The starting design is an 85-residue minibinder that sets three helices against its target, a PadR N-terminal domain-containing transcription regulator from Bacillota.

Target sequence: MDKSQMMKGILEGCILKIIDKSETYGYEIVEQLQRYGFADVKEGTLYPLLLRLEKKGLIAATFKPSPLGPKRKYYNLTEPGKEYVAGFYEVWNEVKQTVEEIFSEEAER

Starting design: GLITEDEVTAILEELAEQYAGWILKFRNDERFSLKEIYSDFWQDMREIAVTGMLAEDATDEEIDALYERLEPIFDEQLEKLKAKV

The predicted pose of the binder on its target:
């Protein structure tokens, strides 16, 4: 099992949290995900996910003028998006605790 | 209405000309980032394709299939843009 397979259901929550921290755009999201160790995430992988999150109403986009060329599409969380992130983190903590409890007996041997 | 792949390709060619103009105009500005502009170009191409070729209720599978089919066209347009600047 590689990291991408294990993280498949988690990546959307991580993307939403990145957007929650500050209004941002796709290039910056890719850069942050790669720094966190999602090295196989690229623009081609990210943009379909952003479209889905937008269609679900979890993020909203605003086009902002750029002094150096094209308008840039910025994302921020909607209220449903903020609720989703909070719920995701609660479930993640429950899963994390369960996995750590199961594995702790092996570590104590 | 929805547009064809050939119609999208023509729009993307015009977009590439517009981006080439912006790059040539601003390439010497210290705030300019070529990597970010190419990323913006990628996003614009994908937005045009989704808006023009997919119904608003398109499924995740339909979106993924469209992107996979169009990726060679996007790559070609990016290479054409790089060659112009």
């Amino acid at each position: 099992m590689d990291k991408s397979q294990m993280m498949k259901g988690i990546l959307e929550g991580c993307i939403l949290k990145i957007i929650d921290k500050s209004e941002t755009y796709g290039y910056e999201i890719v850069e942050q995900l790669q720094r966190y160790g999602f090295a196989d995430v690229k623009e081609g992988t990210l943009y379909p996910l952003l479209l889905r999150l937008e269609k679900k109403g979890l993020i909203a986009a605003t086009f902002k003028p750029s002094p150096l060329g094209p308008k840039r599409k910025y994302y921020n969380l909607t209220e449903p998006g903020k609720e989703y992130v909070a719920g995701f983190y609660e479930v993640w903590n429950e899963v994390k605790q369960t996995v750590e409890e199961i594995f702790s007996e092996e570590a104590e041997r | 209405g929805l547009i064809t792949e050939d119609e999208v390709t023509a729009i993307l060619e015009e977009l590439a000309e517009q981006y080439a103009g912006w790059i040539l105009k601003f390439r010497n500005d210290e705030r300019f980032s070529l990597k970010e502009i190419y990323s913006d170009f990628w996003q614009d191409m994908r937005e045009i394709a989704v808006t023009g070729m997919l119904a608003e209720d398109a499924t995740d599978e339909e979106i993924d299939a469209l992107y996979e089919r169009l990726e060679p066209i996007f790559d070609e347009q990016l290479e054409k843009l790089k060659a112009k600047v």

The binder's first helix and the loop after it rest on target residues L68, G69 and P70. Its second helix runs past the target's Y27, E43 and Y47 and offers acidic side chains to target R72 and K73, while its third meets target P48, L51, R52 and K55. All structures and outcomes here are computed predictions, not experimental results. Each round is compared with the parent sequence, the best design up to that point.

Round 1 changes W to F at position 22, in the first helix, where the tryptophan lies against target G69 and P70. In the presence of this change, predicted binding appears unaffected, and the parent sequence stays. Phenylalanine reaches the same residues, which suggests that this contact does not need the larger indole ring.

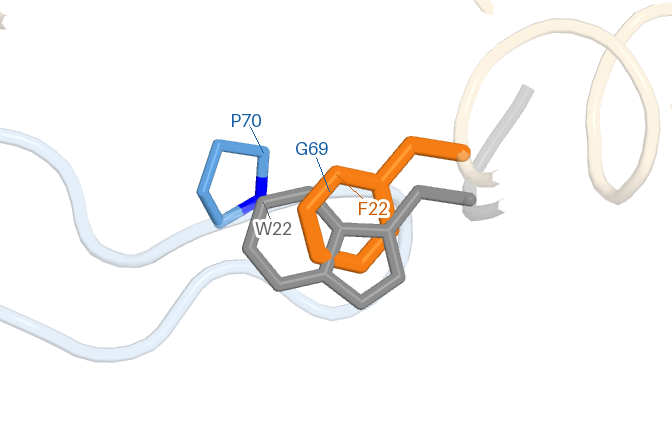
W to F at position 22 beside target G69 and P70, with the old side chain gray, the new one orange and target residues blue. The close-ups each come from a single predicted structure, whose polar contacts are dashed; some don't hold up in repeat predictions, and the text doesn't count them.

Round 2 changes E to H at position 56 and D to E at position 64. Binder E56 makes a backbone hydrogen bond with target K55, and binder D64 a salt bridge with target R52. The pair weakens predicted binding and is dropped. The variant cannot be placed reliably on the target, so contacts offer no explanation.

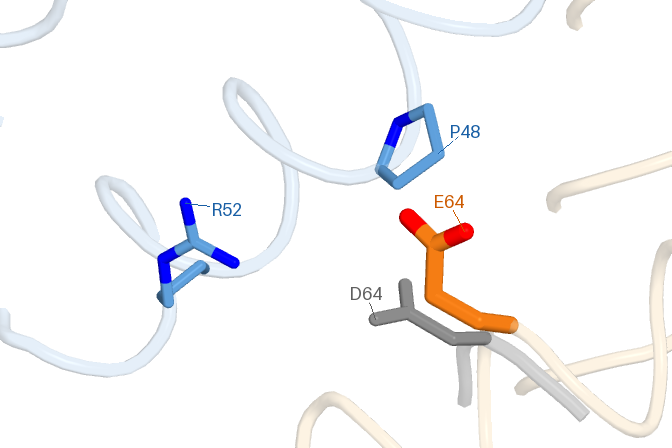
D to E at position 64, with target P48 and R52.

Round 3 changes F to Y at position 26, which touches target L68, and D to W at position 40, which pairs with target R72. If both are applied, binding is expected to go down, so neither is kept. No dependable pose emerges. Trading a salt bridge for a bulky neutral ring is a plausible cost, though this round cannot separate the changes.

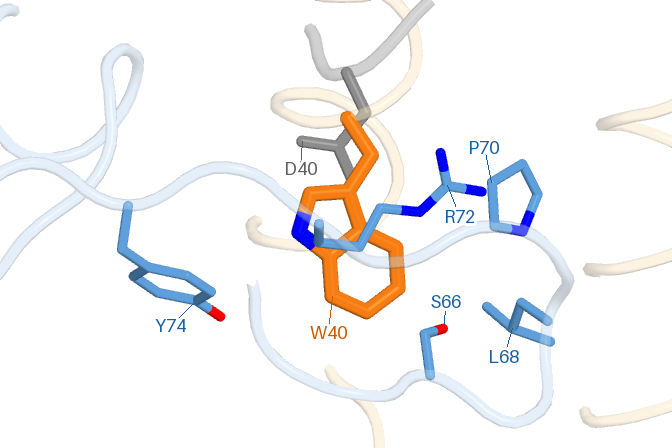
D to W at position 40, with target S66, L68, P70, R72 and Y74.

Round 4 changes F to S at position 32 and E to K at position 47. The phenylalanine leans on target L68, and the glutamate forms a salt bridge with target K73. These changes render the modelled binder less sticky toward the target and are discarded. Its placement is uncertain; lost nonpolar contact and repulsion between lysines could each contribute.

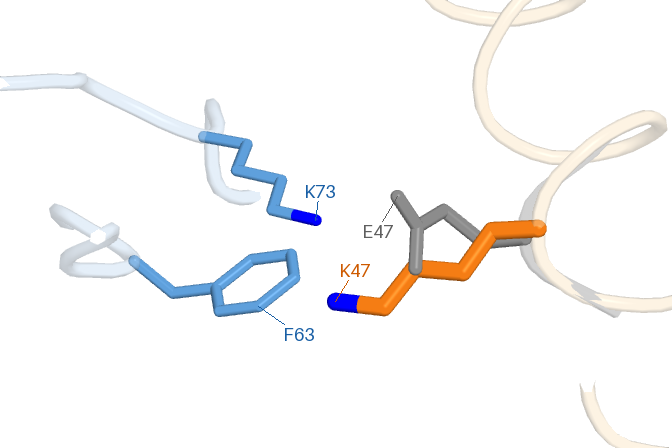
E to K at position 47, overlaid on the parent's pose, with target F63 and K73.

Round 5 changes E to V at position 36 and Q to F at position 43, both in the second helix. The glutamate hydrogen-bonds to target Y25, touches Y27 and pairs with R72; the glutamine lies against target Y47 and K73 and hydrogen-bonds to Y75. The variant's predicted grip is tighter than before, and it becomes the parent sequence. Binder V36 retains only target Y27, F43 settles against target G26, E43 and Y47, and binder E47 gains hydrogen bonding to target Y47. Burying an aromatic ring may outweigh the lost polar bonds, but the credit so far belongs to the pair.

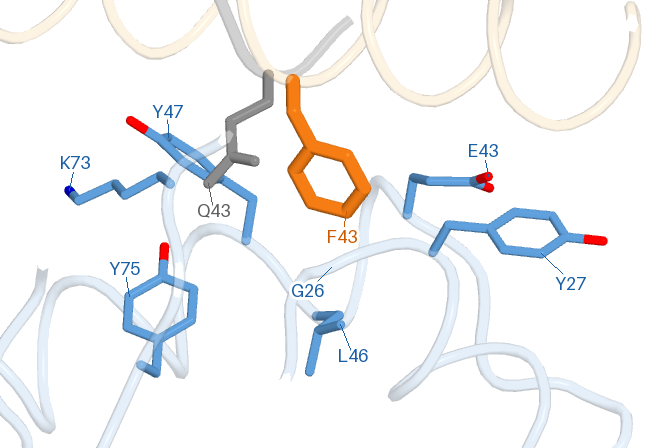
Q to F at position 43, with target G26, E43, Y47, K73 and Y75.

Round 6 changes F to Y at position 26 alone, next to target L68. With the tyrosine present, modelled binding appears unaffected, and the parent sequence is retained. The ring still rests on target L68. This tolerance points to the change at position 40 as the likelier liability in round 3, although the background differs.

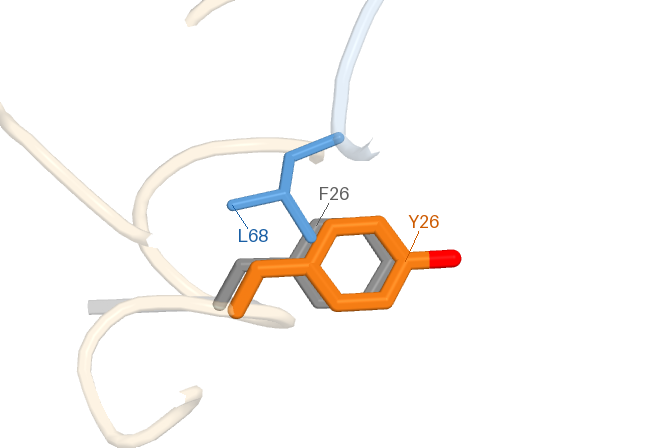
F to Y at position 26, with target L68.

Round 7 changes Y to L at position 67, in the third helix, where the tyrosine contacts target Y47 and P48. The change greatly strengthens predicted binding and is carried forward. Leucine touches the same residues, while binder R46 regains contact with target G44. The contacts alone do not explain so large a gain; perhaps a compact, nonpolar side chain lets the helices seat more comfortably.

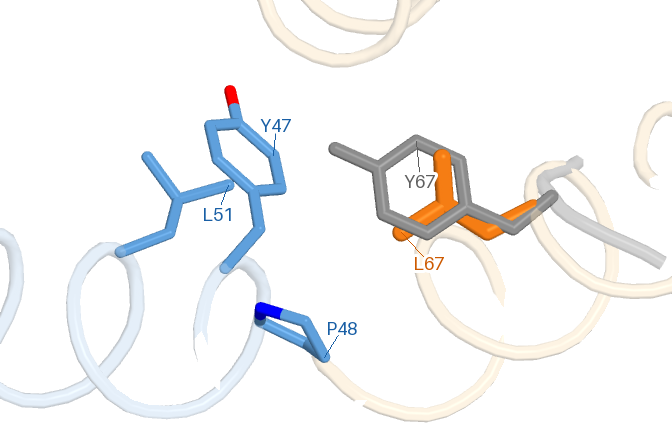
Y to L at position 67, with target Y47, P48 and L51.

Round 8 changes V to S at position 36 and E to D at position 47. The valine touches target Y27; the glutamate hydrogen-bonds to target Y47, lies against F63 and pairs with K73. If these are applied, binding is predicted to stay flat, so the parent sequence stands. Serine adds a hydrogen bond to target R72. Aspartate gives up some packing but preserves the hydrogen bond and salt bridge, which may be what matters most there.

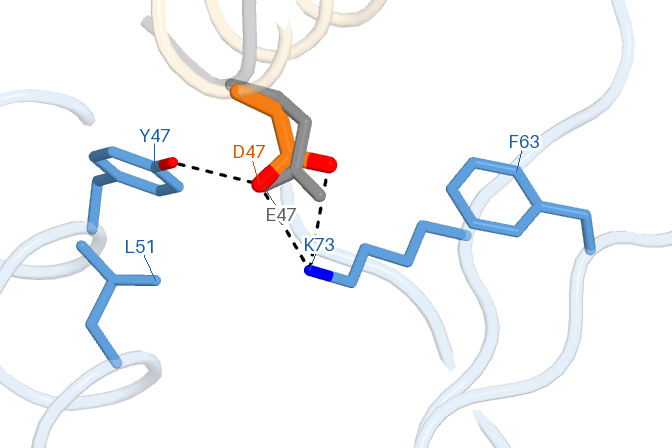
E to D at position 47, with target Y47, L51, F63 and K73.

Round 9 changes R to S at position 31, which only grazes target L68, and F to R at position 43, which sits among target G26, V30, E43, L46 and Y47. Together they make the binder far less sticky in the prediction and are rejected. There is no trustworthy pose to inspect, but placing a charge where a nonpolar ring was nestled seems the more probable cause.

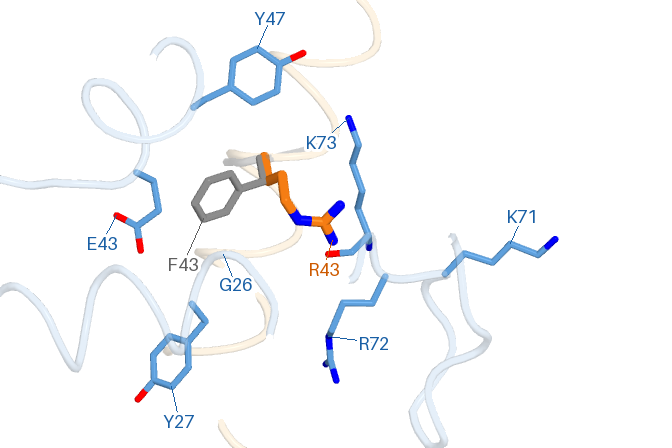
F to R at position 43, overlaid on the parent's pose, with target G26, Y27, E43, Y47 and K73.

Round 10 changes V to G at position 36, beside target Y27, and E to W at position 47, which engages target Y47, F63 and K73. This variant's computed grip is much looser than before, and it is set aside. Its pose is unresolved. Glycine tends to destabilize helices and tryptophan cannot form a salt bridge, so either could be responsible.

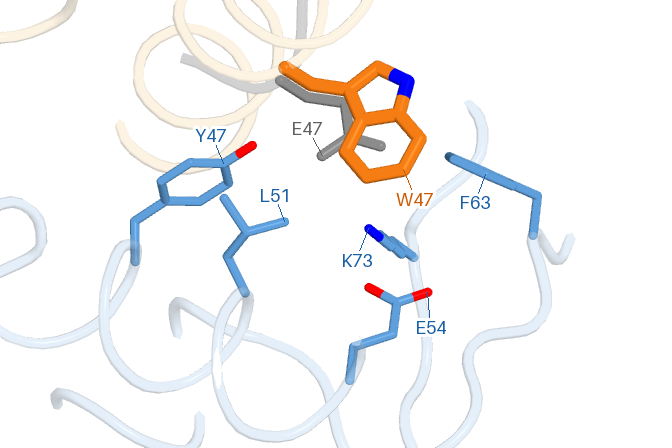
E to W at position 47, with target Y47, L51, E54, F63 and K73.

Round 11 changes V to E at position 36, restoring the starting residue where valine touches target Y27. In its presence, predicted binding appears unaltered, and the parent sequence keeps valine. Glutamate recovers its hydrogen bond to target Y25 and salt bridge with target R72, which may only repay the cost of shedding water. The indifference implies that phenylalanine at position 43 supplies the gain in round 5.

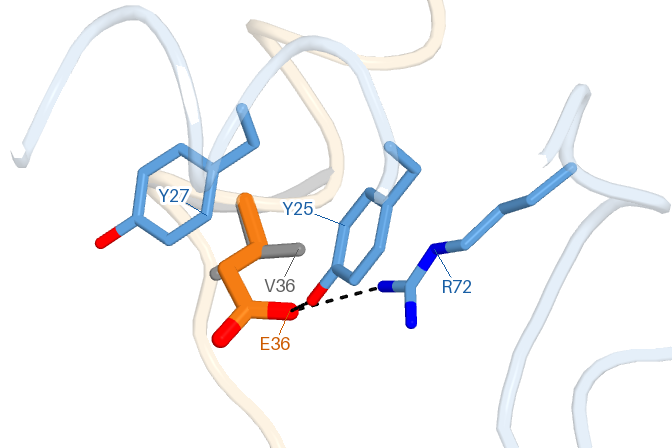
V to E at position 36, with target Y25, Y27 and R72.

Round 12 changes F to M at position 32, now in marginal contact with target L68, and E to Q at position 47, the partner of target Y47 and K73. The pair sharply weakens predicted binding and is not retained. No reliable arrangement is found. Glutamine has nearly the shape of glutamate without its charge, so the result, like those of rounds 4 and 10, suggests a need for an acid here, although each includes a second change.

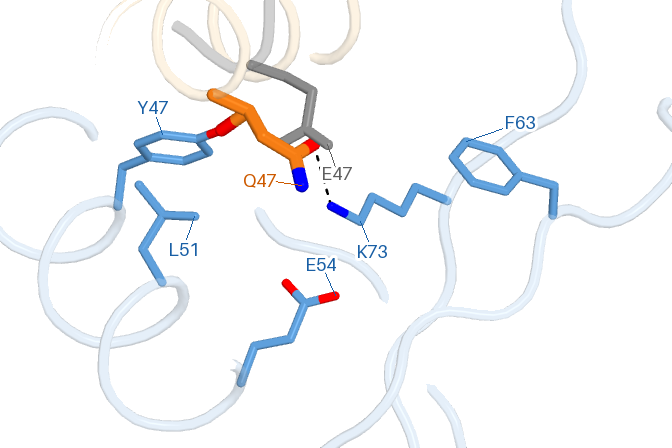
E to Q at position 47, with target Y47, L51, E54, F63 and K73.

Round 13 changes D to R at position 29, which brushes target L68, and V to W at position 36, against target Y27. If both are made, binding is expected to fall steeply, so the parent sequence stays. Arginine remains peripheral, tryptophan keeps target Y27 and hydrogen-bonds to Y25, and binder E47 loses its packing against target K73. These modest shifts do not account for the size of the loss.

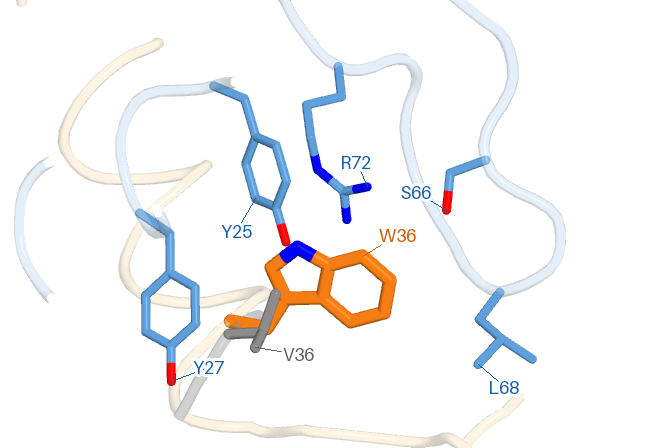
V to W at position 36, with target Y25, Y27, S66, L68 and R72.

Round 14 changes V to Y at position 36 and S to K at position 39. Both old residues touch target Y27, and the serine also hydrogen-bonds to target E43. The changes leave the modelled binder much less sticky and are discarded. Without a credible pose the reason is uncertain, but larger side chains on neighboring helical turns may crowd the interface.

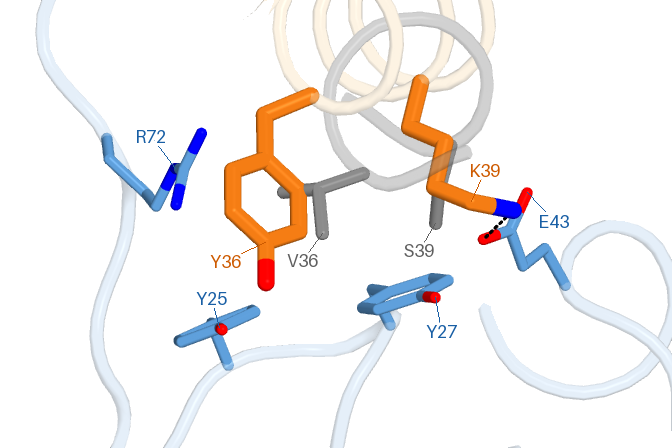
S to K at position 39 and V to Y at position 36, with target Y25, Y27, E43 and R72.

Round 15 changes W to R at position 22, over target G69 and P70, and W to H at position 42, against target E43. The variant's predicted hold on the target is tighter than before, and both changes enter the parent sequence. Each new residue keeps its predecessor's partners, so contacts do not explain the gain. Polar side chains may suit these sites better than large indoles, but neither change can be credited alone.

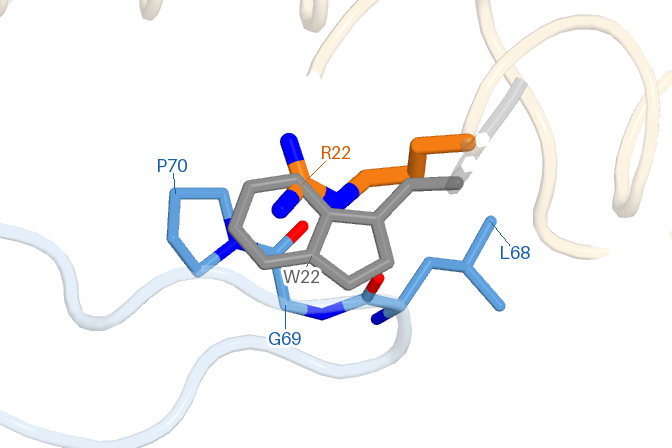
W to R at position 22, with target L68, G69 and P70.

Round 16 changes F to H at position 43, where the ring meets target G26, E43, L46 and Y47. With histidine present, predicted binding appears greatly diminished, and phenylalanine stays. The variant has no well-defined placement. Histidine is also aromatic but smaller and more polar, so this site probably depends on hydrophobic surface as well as ring shape.

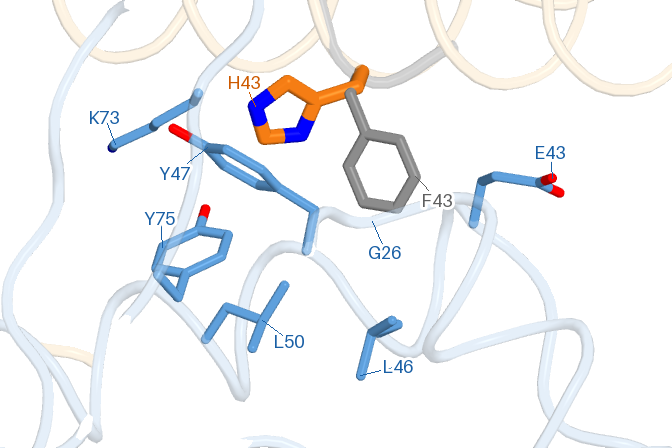
F to H at position 43, overlaid on the parent's pose, with target G26, E43, L46 and Y47.

Round 17 changes S to F at position 39, which contacts target Y27 and E43, and F to K at position 43, which contacts target G26, E43, L46 and Y47. The combination severely weakens computed binding and is dropped. Binder F39 reaches target G26, Y27, V30, E43 and L46, but K43 touches only target Y47, and the hydrogen bonds from binder positions 39 and 47 disappear. A ring supplied one turn earlier apparently cannot replace the arrangement of a small serine beside phenylalanine.

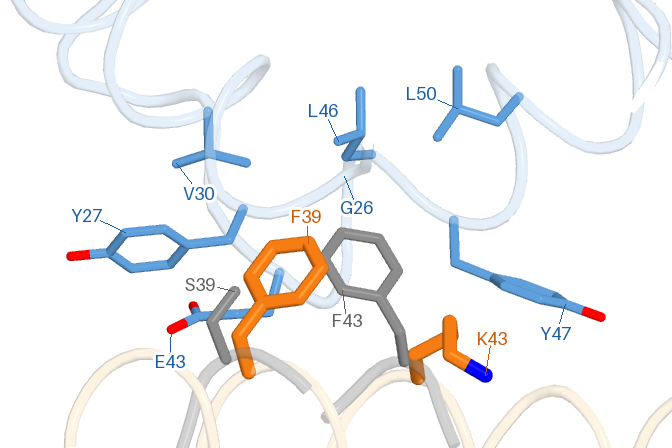
S to F at position 39 and F to K at position 43, with target G26, Y27, V30, E43, L46 and Y47.

The best design overall is the round 15 variant, which has a confidently modelled interface and is predicted to bind far better than the start. It carries W to R at position 22, E to V at position 36, W to H at position 42, Q to F at position 43 and Y to L at position 67.

Final design: GLITEDEVTAILEELAEQYAGRILKFRNDERFSLKVIYSDFHFDMREIAVTGMLAEDATDEEIDALLERLEPIFDEQLEKLKAKV

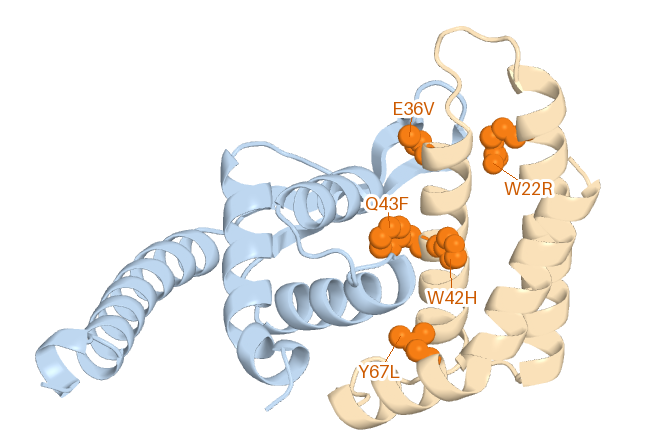
The final complex, with the target pale blue, the binder pale orange and side chains that differ from the start as orange spheres.

The predictions favor a binder with well-fitted hydrophobic side chains around target Y47: phenylalanine at position 43, against target G26, E43 and L46, and leucine rather than tyrosine at position 67, beside target P48. These have the clearest support. Paired changes further suggest keeping an acid at position 47 for target K73, aspartate at position 40 for target R72, and a small hydrogen-bonding residue at position 39 for target E43. Arginine at position 22 and histidine at position 42 are jointly preferred to tryptophans. Position 26 accepts phenylalanine or tyrosine, and position 36 accepts valine, glutamate or, alongside aspartate at 47, serine.

The predictions disfavor polar or positively charged replacements at position 43. With less certainty, because the changes come in pairs, they also argue against removing the charge at position 40 or 47, enlarging position 39, placing glycine or a large aromatic at position 36, and replacing binder E56 and D64 together.